The starting design is a nanobody for which the prediction finds no reliable way of sitting on its target, likely a mitochondrial ribosomal protein from Ustilaginaceae, or one domain of it. Nothing here is measured in a lab: structures and outcomes alike come from a computer model.

Target sequence: MVIQTIEGIVTKAGVMAKTVTVTVERRLLHPKLLKPYIRHKKYLVHDEGNSLSVGDKIIAEACRPLSARKRFTLSDKIGTKQEAQARRAKAESFMSAEDKEKIRIEQLVKDETAKRAGGSGSR

Starting nanobody: EVQLVESGGGLVQPGGSLRLSCAASGFDSGTYTIIGWVRRAPGKGEELVARILVRLGSTSYADSVKGRFTISADISKNTAYLQMNSLRVEDTAVYYCARTDYDAYFGELLEIYWGQGTLVTVSS

This is the structural model for those sequences.
């Protein structure tokens, strides 16, 4: 049996004792467009020591239900808000304004081609 | 799990050439794939050496390597390459292949995936 884990960012803390809200990025495939998209899902995570702050990156593991919606407990604290921001900035450095413009143009051409193929007959 | 496998590192004399390869799983599978090469030398931080927007061919290079290094990609083989010419001692580093994908539908970059690194040593 494999213990379920989740990895996410603390987005709410200090509202309920020993409880934080962790937001997990989920990568999904759109069932009709067959294109990837990203959704965020929120989980209540037990923080026995009240040790977590908003912006912390953590791993939580499945546990026995502690309440109706709290089924995860803190396993490891692996990063801070500043480190998460640095990872995003690094990803952004791979993408240039020229890249975004080329992508925008390709998407417009692709959309126009689809309209002509579907709306005006053969091309 | 996305996997990146680098190869092509080794020992070479100054002025020599090497070609690094980065084999990946599935370029452009519903996203725009960007491949970059990042190097880390002893006692120095990370440097993004080169990057390519695979489908559209857009490239960029660090000033330190312009005119000497060329990044390319072969979509049919799901492989990116870094051709390194006129190598210098200061190019000695561990070179990491890095991948991020841009989802144009949602306008978001996905998390960066990293290879294990390949050592390039330039020494007489």
């Amino acid at each position: 049996m494999v213990i379920q884990t989740i990895e996410g960012i603390v987005t709410k803390a200090g509202v309920m004792a020993k409880t934080v809200t962790v937001t997990v990025e989920r990568r999904l495939l759109h069932p009709k467009l067959l294109k990837p998209y990203i959704r965020h899902k929120k989980y209540l995570v037990h923080d026995e020591g009240n040790s977590l702050s908003v912006g912390d990156k953590i791993i939580a593991e499945a546990c026995r239900p502690l309440s109706a919606r709290k089924r995860f407990t803190l396993s490891d604290k692996i990063g801070t808000k500043q480190e998460a921001q640095a990872r995003r900035a690094k990803a952004e450095s791979f993408m240039s304004a020229e890249d975004k413009e080329k992508i925008r143009i390709e998407q417009l051409v692709k959309d126009e081609t689809a309209k002509r193929a579907g709306g005006s007959g053969s091309r | 799990e996305v996997q990146l496998v680098e190869s092509g590192g080794g020992l070479v004399q100054p002025g020599g050439s090497l070609r690094l390869s980065c084999a990946a799983s599935g370029f452009d599978s519903g996203t725009y794939t960007i491949i970059g090469w990042v190097r880390r030398a002893p006692g120095k931080g990370e440097e993004l050496v080169a990057r390519i927007l695979v489908r559209l061919g857009s490239t960029s290079y660090a000033d330190s390597v312009k005119g000497r290094f060329t990044i390319s990609a072969d979509i049919s083989k799901n492989t990116a390459y870094l051709q390194m010419n006129s190598l210098r001692v200061e190019d000695t580093a561990v070179y990491y292949c890095a991948r991020t994908d841009y989802d144009a539908y949602f306008g978001e970059l996905l998390e960066i995936y990293w290879g294990q690194g390949t050592l390039v040593t330039v020494s007489s």

Residues are numbered sequentially along each chain, not by an antibody scheme.

## Mutant 1

What happens when the binder's CDR2 loop takes Arg51 to Asn and Ser58 to Ala?

Result: The mutant scores below the starting design, which is retained. Neither has a dependable placement, so contacts cannot explain the difference.

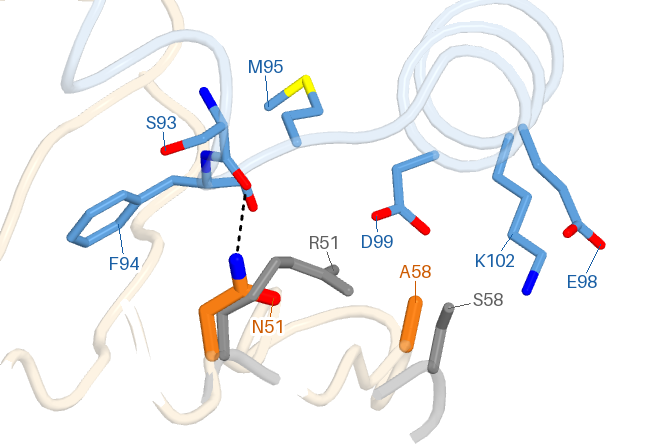
Arg51 to Asn and Ser58 to Ala, with old side chains gray, new ones orange, and target residues including Phe94 and Asp99 blue. Dashes in these pictures mark polar contacts in a single prediction; the description keeps to bonds found in a majority of the models.

## Mutant 2

How does the binder fare with Gly30 to Asp in CDR1, plus Phe106 to Tyr and Ile112 to Leu in CDR3?

Result: Predicted binding is improved, and all three replacements carry forward. The nanobody now has a defined position, with Leu112 against the target's helical Lys90, Ala91 and Phe94. Tyr106 only grazes target Ile38, and Asp30 has no consistent partner. Leucine's shape may suit the helix, but its contribution is not isolated.

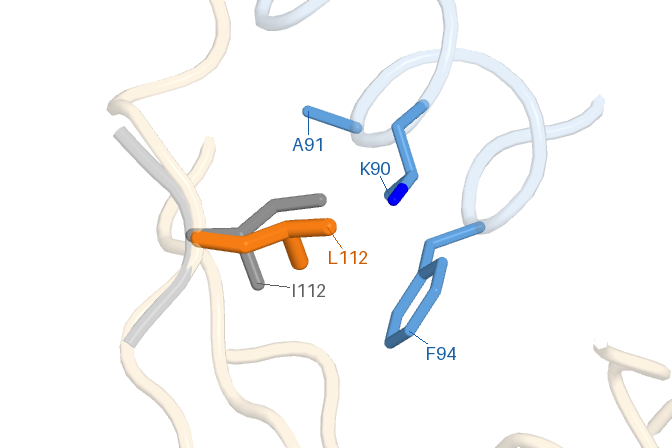
Ile112 to Leu beside target Lys90, Ala91 and Phe94, with the old binder overlaid on the new pose.

## Mutant 3

What does Leu109 to Lys do in CDR3?

Result: It falls far behind in the prediction and is dropped. Leucine rests against target Ala91, Glu92 and Met95, whereas the lysine mutant cannot be placed reliably. Despite the glutamate, this patch appears to prefer a hydrophobic partner.

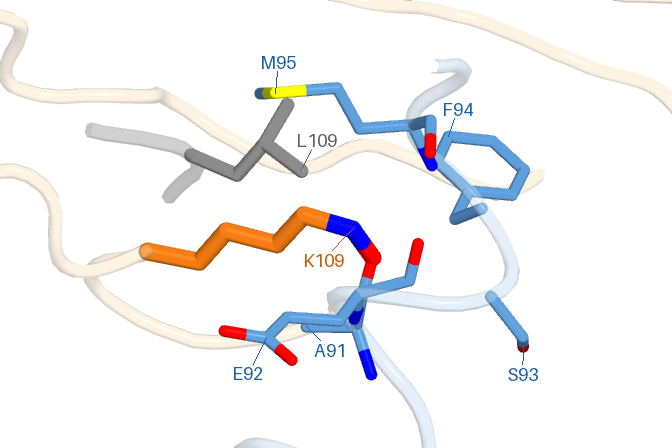
Leu109 to Lys beside target Ala91, Glu92 and Met95.

## Mutant 4

What follows from Arg51 to Tyr and Leu56 to Tyr in CDR2, with Tyr106 to Val in CDR3?

Result: The predicted effect is strongly negative, and none is kept. Arg51 had a salt bridge to target Asp99 and hydrogen bonds to Ser96 and the Phe94 backbone, while Leu56 lay against target Lys102. The mutant has no settled position. Tyrosine cannot replace arginine's charge, though the other replacements may also matter.

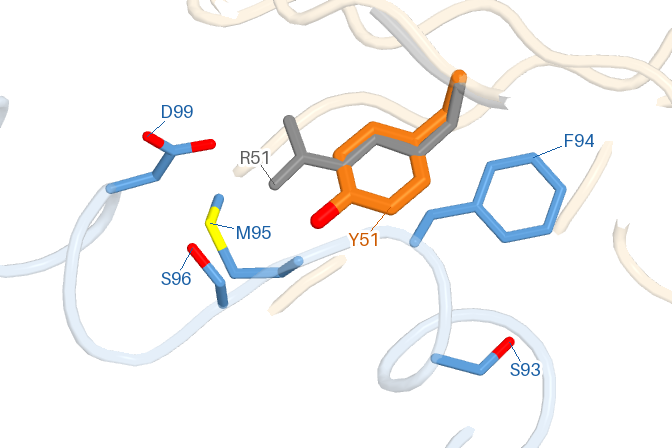
Arg51 to Tyr, overlaid on the earlier pose near target Phe94, Ser96 and Asp99.

## Mutant 5

What about Leu53 to Glu in CDR2 with Glu111 to Lys in CDR3?

Result: The pair underperforms badly in silico and is discarded. Leu53 had touched target Asp99 and Ile103, and Glu111 had paired with target Arg87. Each replacement would bring like charges together, which may explain why no clear docking remains.

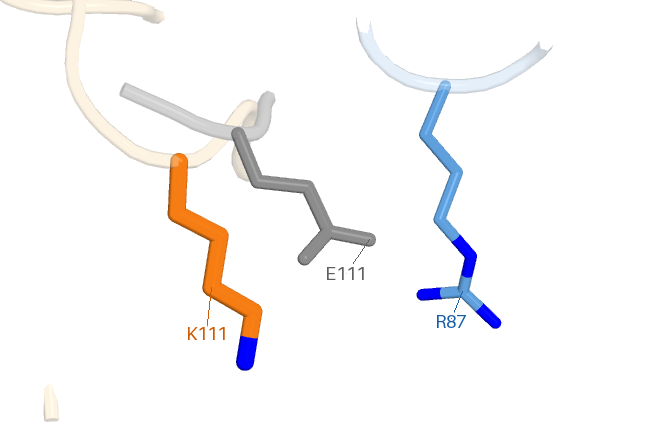
Glu111 to Lys, overlaid on the earlier pose near target Arg87.

## Mutant 6

How does CDR3 respond to Leu109 to Phe?

Result: This mutant comes out far ahead in the prediction and becomes the best design so far. Phenylalanine keeps the contacts with target Ala91, Glu92 and Met95 and also reaches Lys100, suggesting that a larger hydrophobic group fills the site better. The binder shifts, giving up some packing on target Phe94 while its Asp28 gains a salt bridge to target Arg39 and its Thr31 meets target His40.

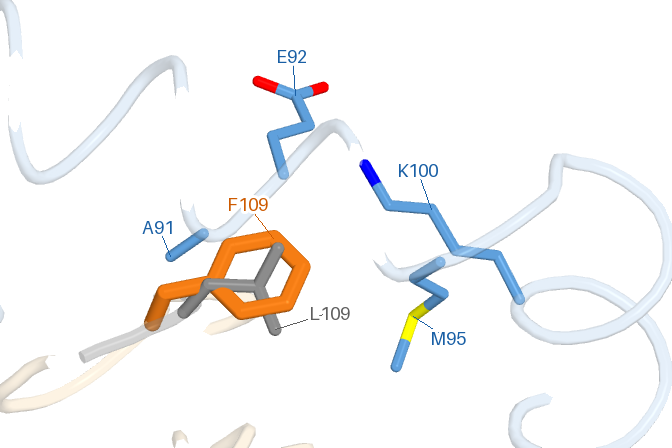
Leu109 to Phe among target Ala91, Glu92, Met95 and Lys100, with the old binder overlaid on the new pose.

## Mutant 7

What comes of Phe27 to Val in CDR1, with Thr100 to Phe and Asp103 to Ser in CDR3?

Result: Predicted binding is sharply reduced, so the set is left behind. Previously, Phe27 shared a backbone hydrogen bond with target Ile38, Thr100 touched target Ala91, and Asp103 paired with target Lys42. Placement now becomes uncertain, perhaps through crowding at position 100 or loss of the salt bridge.

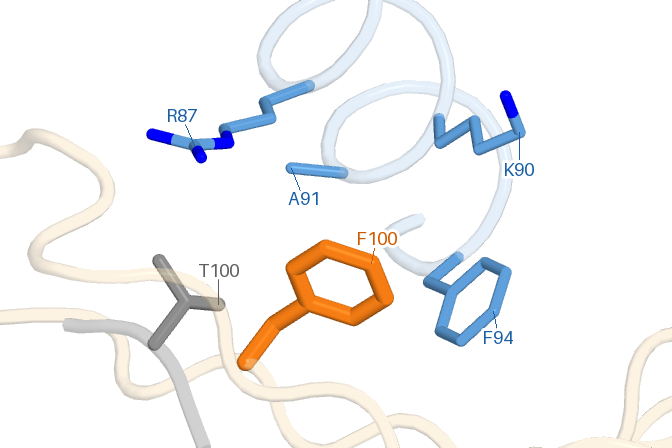
Thr100 to Phe near target Arg87, Lys90, Ala91 and Phe94.

## Mutant 8

Where do Asp28 to Lys and Ser29 to Thr in CDR1, with Tyr106 to Arg in CDR3, take the design?

Result: It scores far below the best design so far and is dropped. Asp28 had engaged target Arg39 and His40, Ser29 had brushed Arg39, and Tyr106 had lain against target Thr11, Lys12, Thr21 and Lys42. No reliable arrangement survives, plausibly because this basic surface repels the added positive charges.

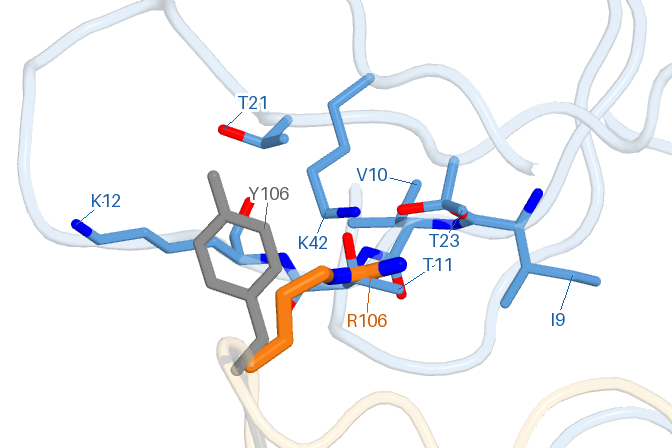
Tyr106 to Arg, overlaid on the earlier pose near target Thr11, Lys12, Thr21 and Lys42.

## Mutant 9

What is the effect of Ser58 to Arg in CDR2 with Phe109 to Ala in CDR3?

Result: The mutant trails far behind in the prediction and is not kept. Position 58 exchanges a hydrogen bond to target Asp99 for salt bridges with Glu98 and Asp99. Ala109, however, cannot reach target Met95 or Lys100, and the shifted binder loses its salt bridges to target Arg39 and Lys42. Removing the ring probably costs more than the new charge pairs offer, though neither replacement is tested alone.

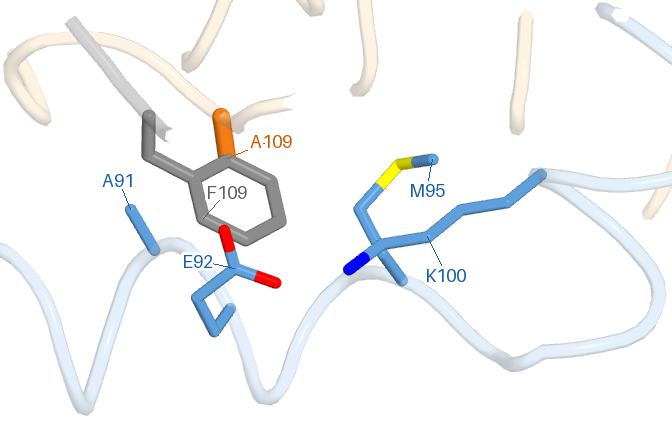
Phe109 to Ala beside target Ala91, Glu92, Met95 and Lys100.

## Mutant 10

What if CDR3 takes Ala104 to Pro, Tyr106 to Thr and Phe109 to Pro?

Result: The predicted effect is heavily negative, and all three are discarded. Ala104 had touched target Gln107, while the two rings covered the target's patches around Lys12 and Met95. The mutant finds no definite position; removing the rings or constraining the loop with prolines could each be responsible.

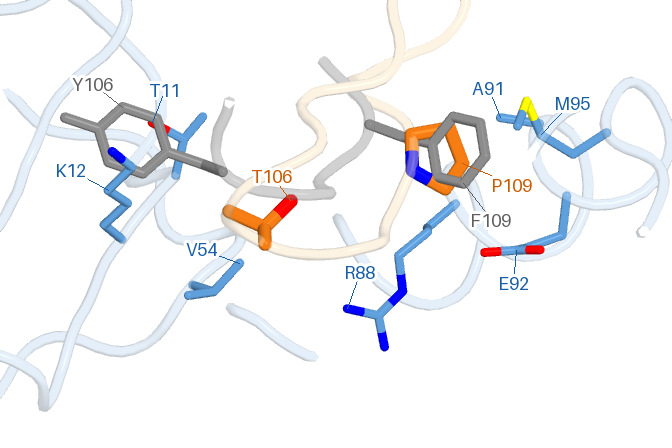
Phe109 to Pro and Tyr106 to Thr, with target Thr11, Lys12, Ala91 and Met95.

## Mutant 11

How does Leu112 to Glu play out in CDR3?

Result: It greatly underperforms in silico, so leucine stays. Leu112 had leaned on target Arg87 and Lys90, yet glutamate yields no trustworthy docking despite its complementary charge. The position probably needs nonpolar packing against the carbon portions of those side chains.

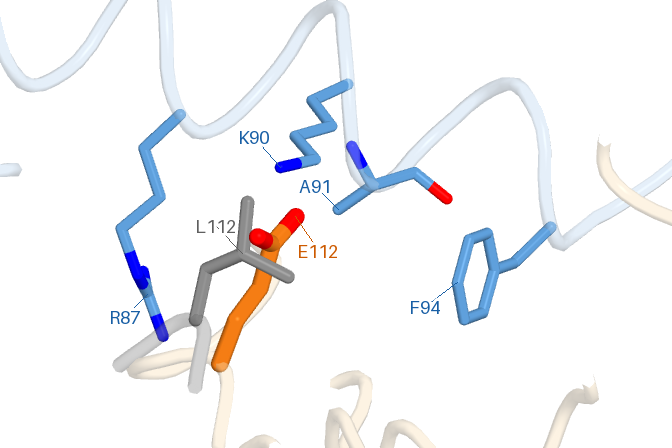
Leu112 to Glu near target Arg87, Lys90, Ala91 and Phe94.

## Mutant 12

What does Tyr32 to Asn do in CDR1?

Result: Predicted binding is much reduced, and tyrosine is retained. Tyr32 contacts target Ile103 and Glu106 and hydrogen-bonds to Glu106 and Gln107. Asparagine keeps only the Ile103 contact, apparently too short to reach the polar partners. The binder also moves, losing its salt bridge to target Arg39.

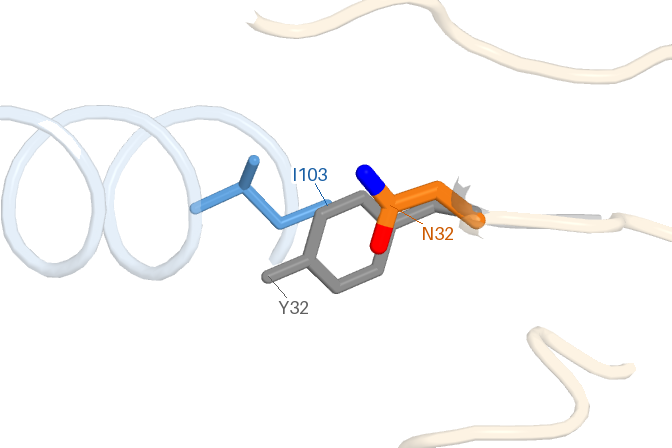
Tyr32 to Asn beside target Ile103, with the old binder overlaid on the new pose.

## Mutant 13

What happens with Asp28 to Ser and Ser29 to Asp in CDR1?

Result: The mutant outperforms the best design so far in silico and takes its place. Asp29 takes over the salt bridge to target Arg39, and both new residues hydrogen-bond to the backbone of target Ile38. Binder Arg51 and Leu112 also regain contact with target Phe94. Moving the charge along by one residue may align the loop better with the target strand.

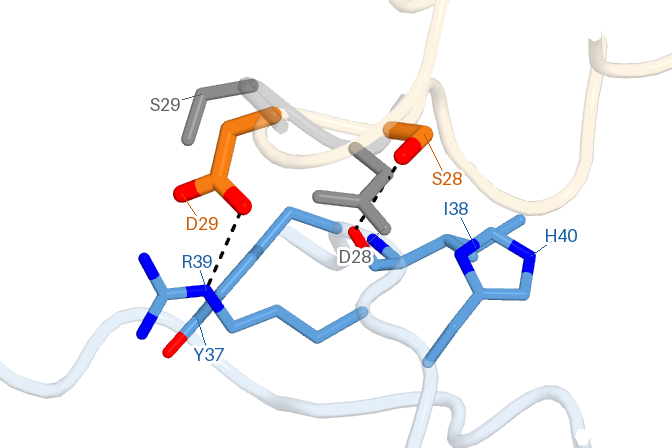
Asp28 to Ser and Ser29 to Asp alongside target Tyr37, Ile38, Arg39 and His40.

## Mutant 14

What follows from Asp103 to Asn in CDR3?

Result: It scores far below the best design so far, so aspartate stays. The salt bridge to target Lys42 disappears, asparagine finds no lasting partner, and CDR1 loses contacts with target Ile38. Because the two side chains are similar in size, charge is probably what matters.

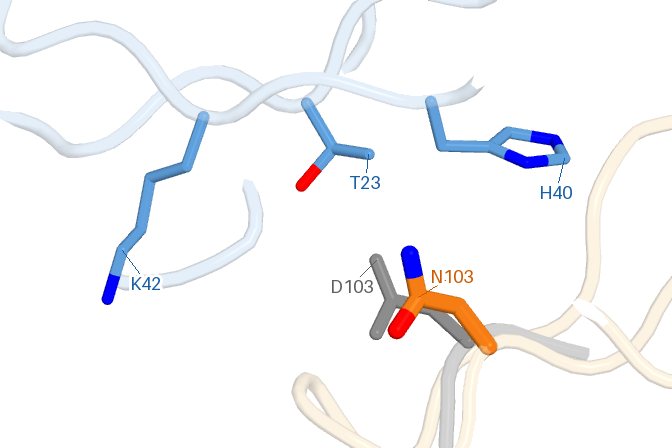
Asp103 to Asn near target Thr23, His40 and Lys42.

## Mutant 15

How does the design fare with Glu111 to Ile in CDR3?

Result: The predicted effect is strongly negative, and glutamate is kept. Glu111 forms salt bridges with target Lys57 and Arg87, while isoleucine touches target Ile9 instead. Binder Arg99 also loses its pairing with target Glu25. A hydrophobic contact seems a poor exchange for these charge pairs.

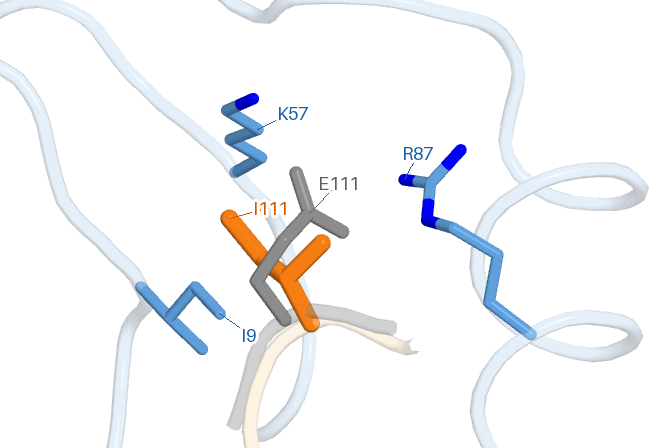
Glu111 to Ile among target Ile9, Lys57 and Arg87.

## What the predictions favor

The best design overall is mutant 13, which scores far above the start and has a confidently predicted interface. It carries Asp28 to Ser, Ser29 to Asp, Gly30 to Asp, Phe106 to Tyr, Leu109 to Phe and Ile112 to Leu.

Final nanobody: EVQLVESGGGLVQPGGSLRLSCAASGFSDDTYTIIGWVRRAPGKGEELVARILVRLGSTSYADSVKGRFTISADISKNTAYLQMNSLRVEDTAVYYCARTDYDAYYGEFLELYWGQGTLVTVSS

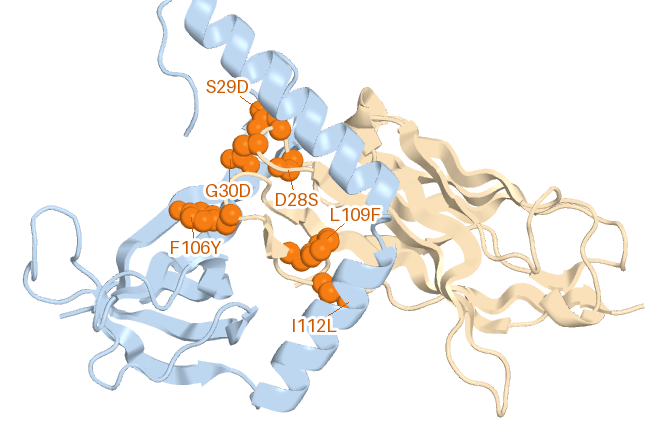
The final complex, with the target pale blue, the binder pale orange, and side chains that differ from the start as orange spheres.

The predictions favor hydrophobic packing on the target's Arg87 to Met95 stretch, supported by acidic residues facing its basic side chains. Single replacements give the clearest guidance for the binder: a large hydrophobic ring at 109, a nonpolar residue such as leucine at 112, tyrosine at 32 to reach target Glu106 and Gln107, and negative charges at 103 and 111 for target Lys42, Lys57 and Arg87. Combined replacements more tentatively support Ser28 with Asp29 beside target Arg39, Arg51 opposite target Asp99, and Tyr106 against the target's strands.

The predictions disfavor shrinking the contacting aromatic residues, placing charge at 109 or 112, neutralizing 103 or 111, and pointing positive side chains at the target's basic patches.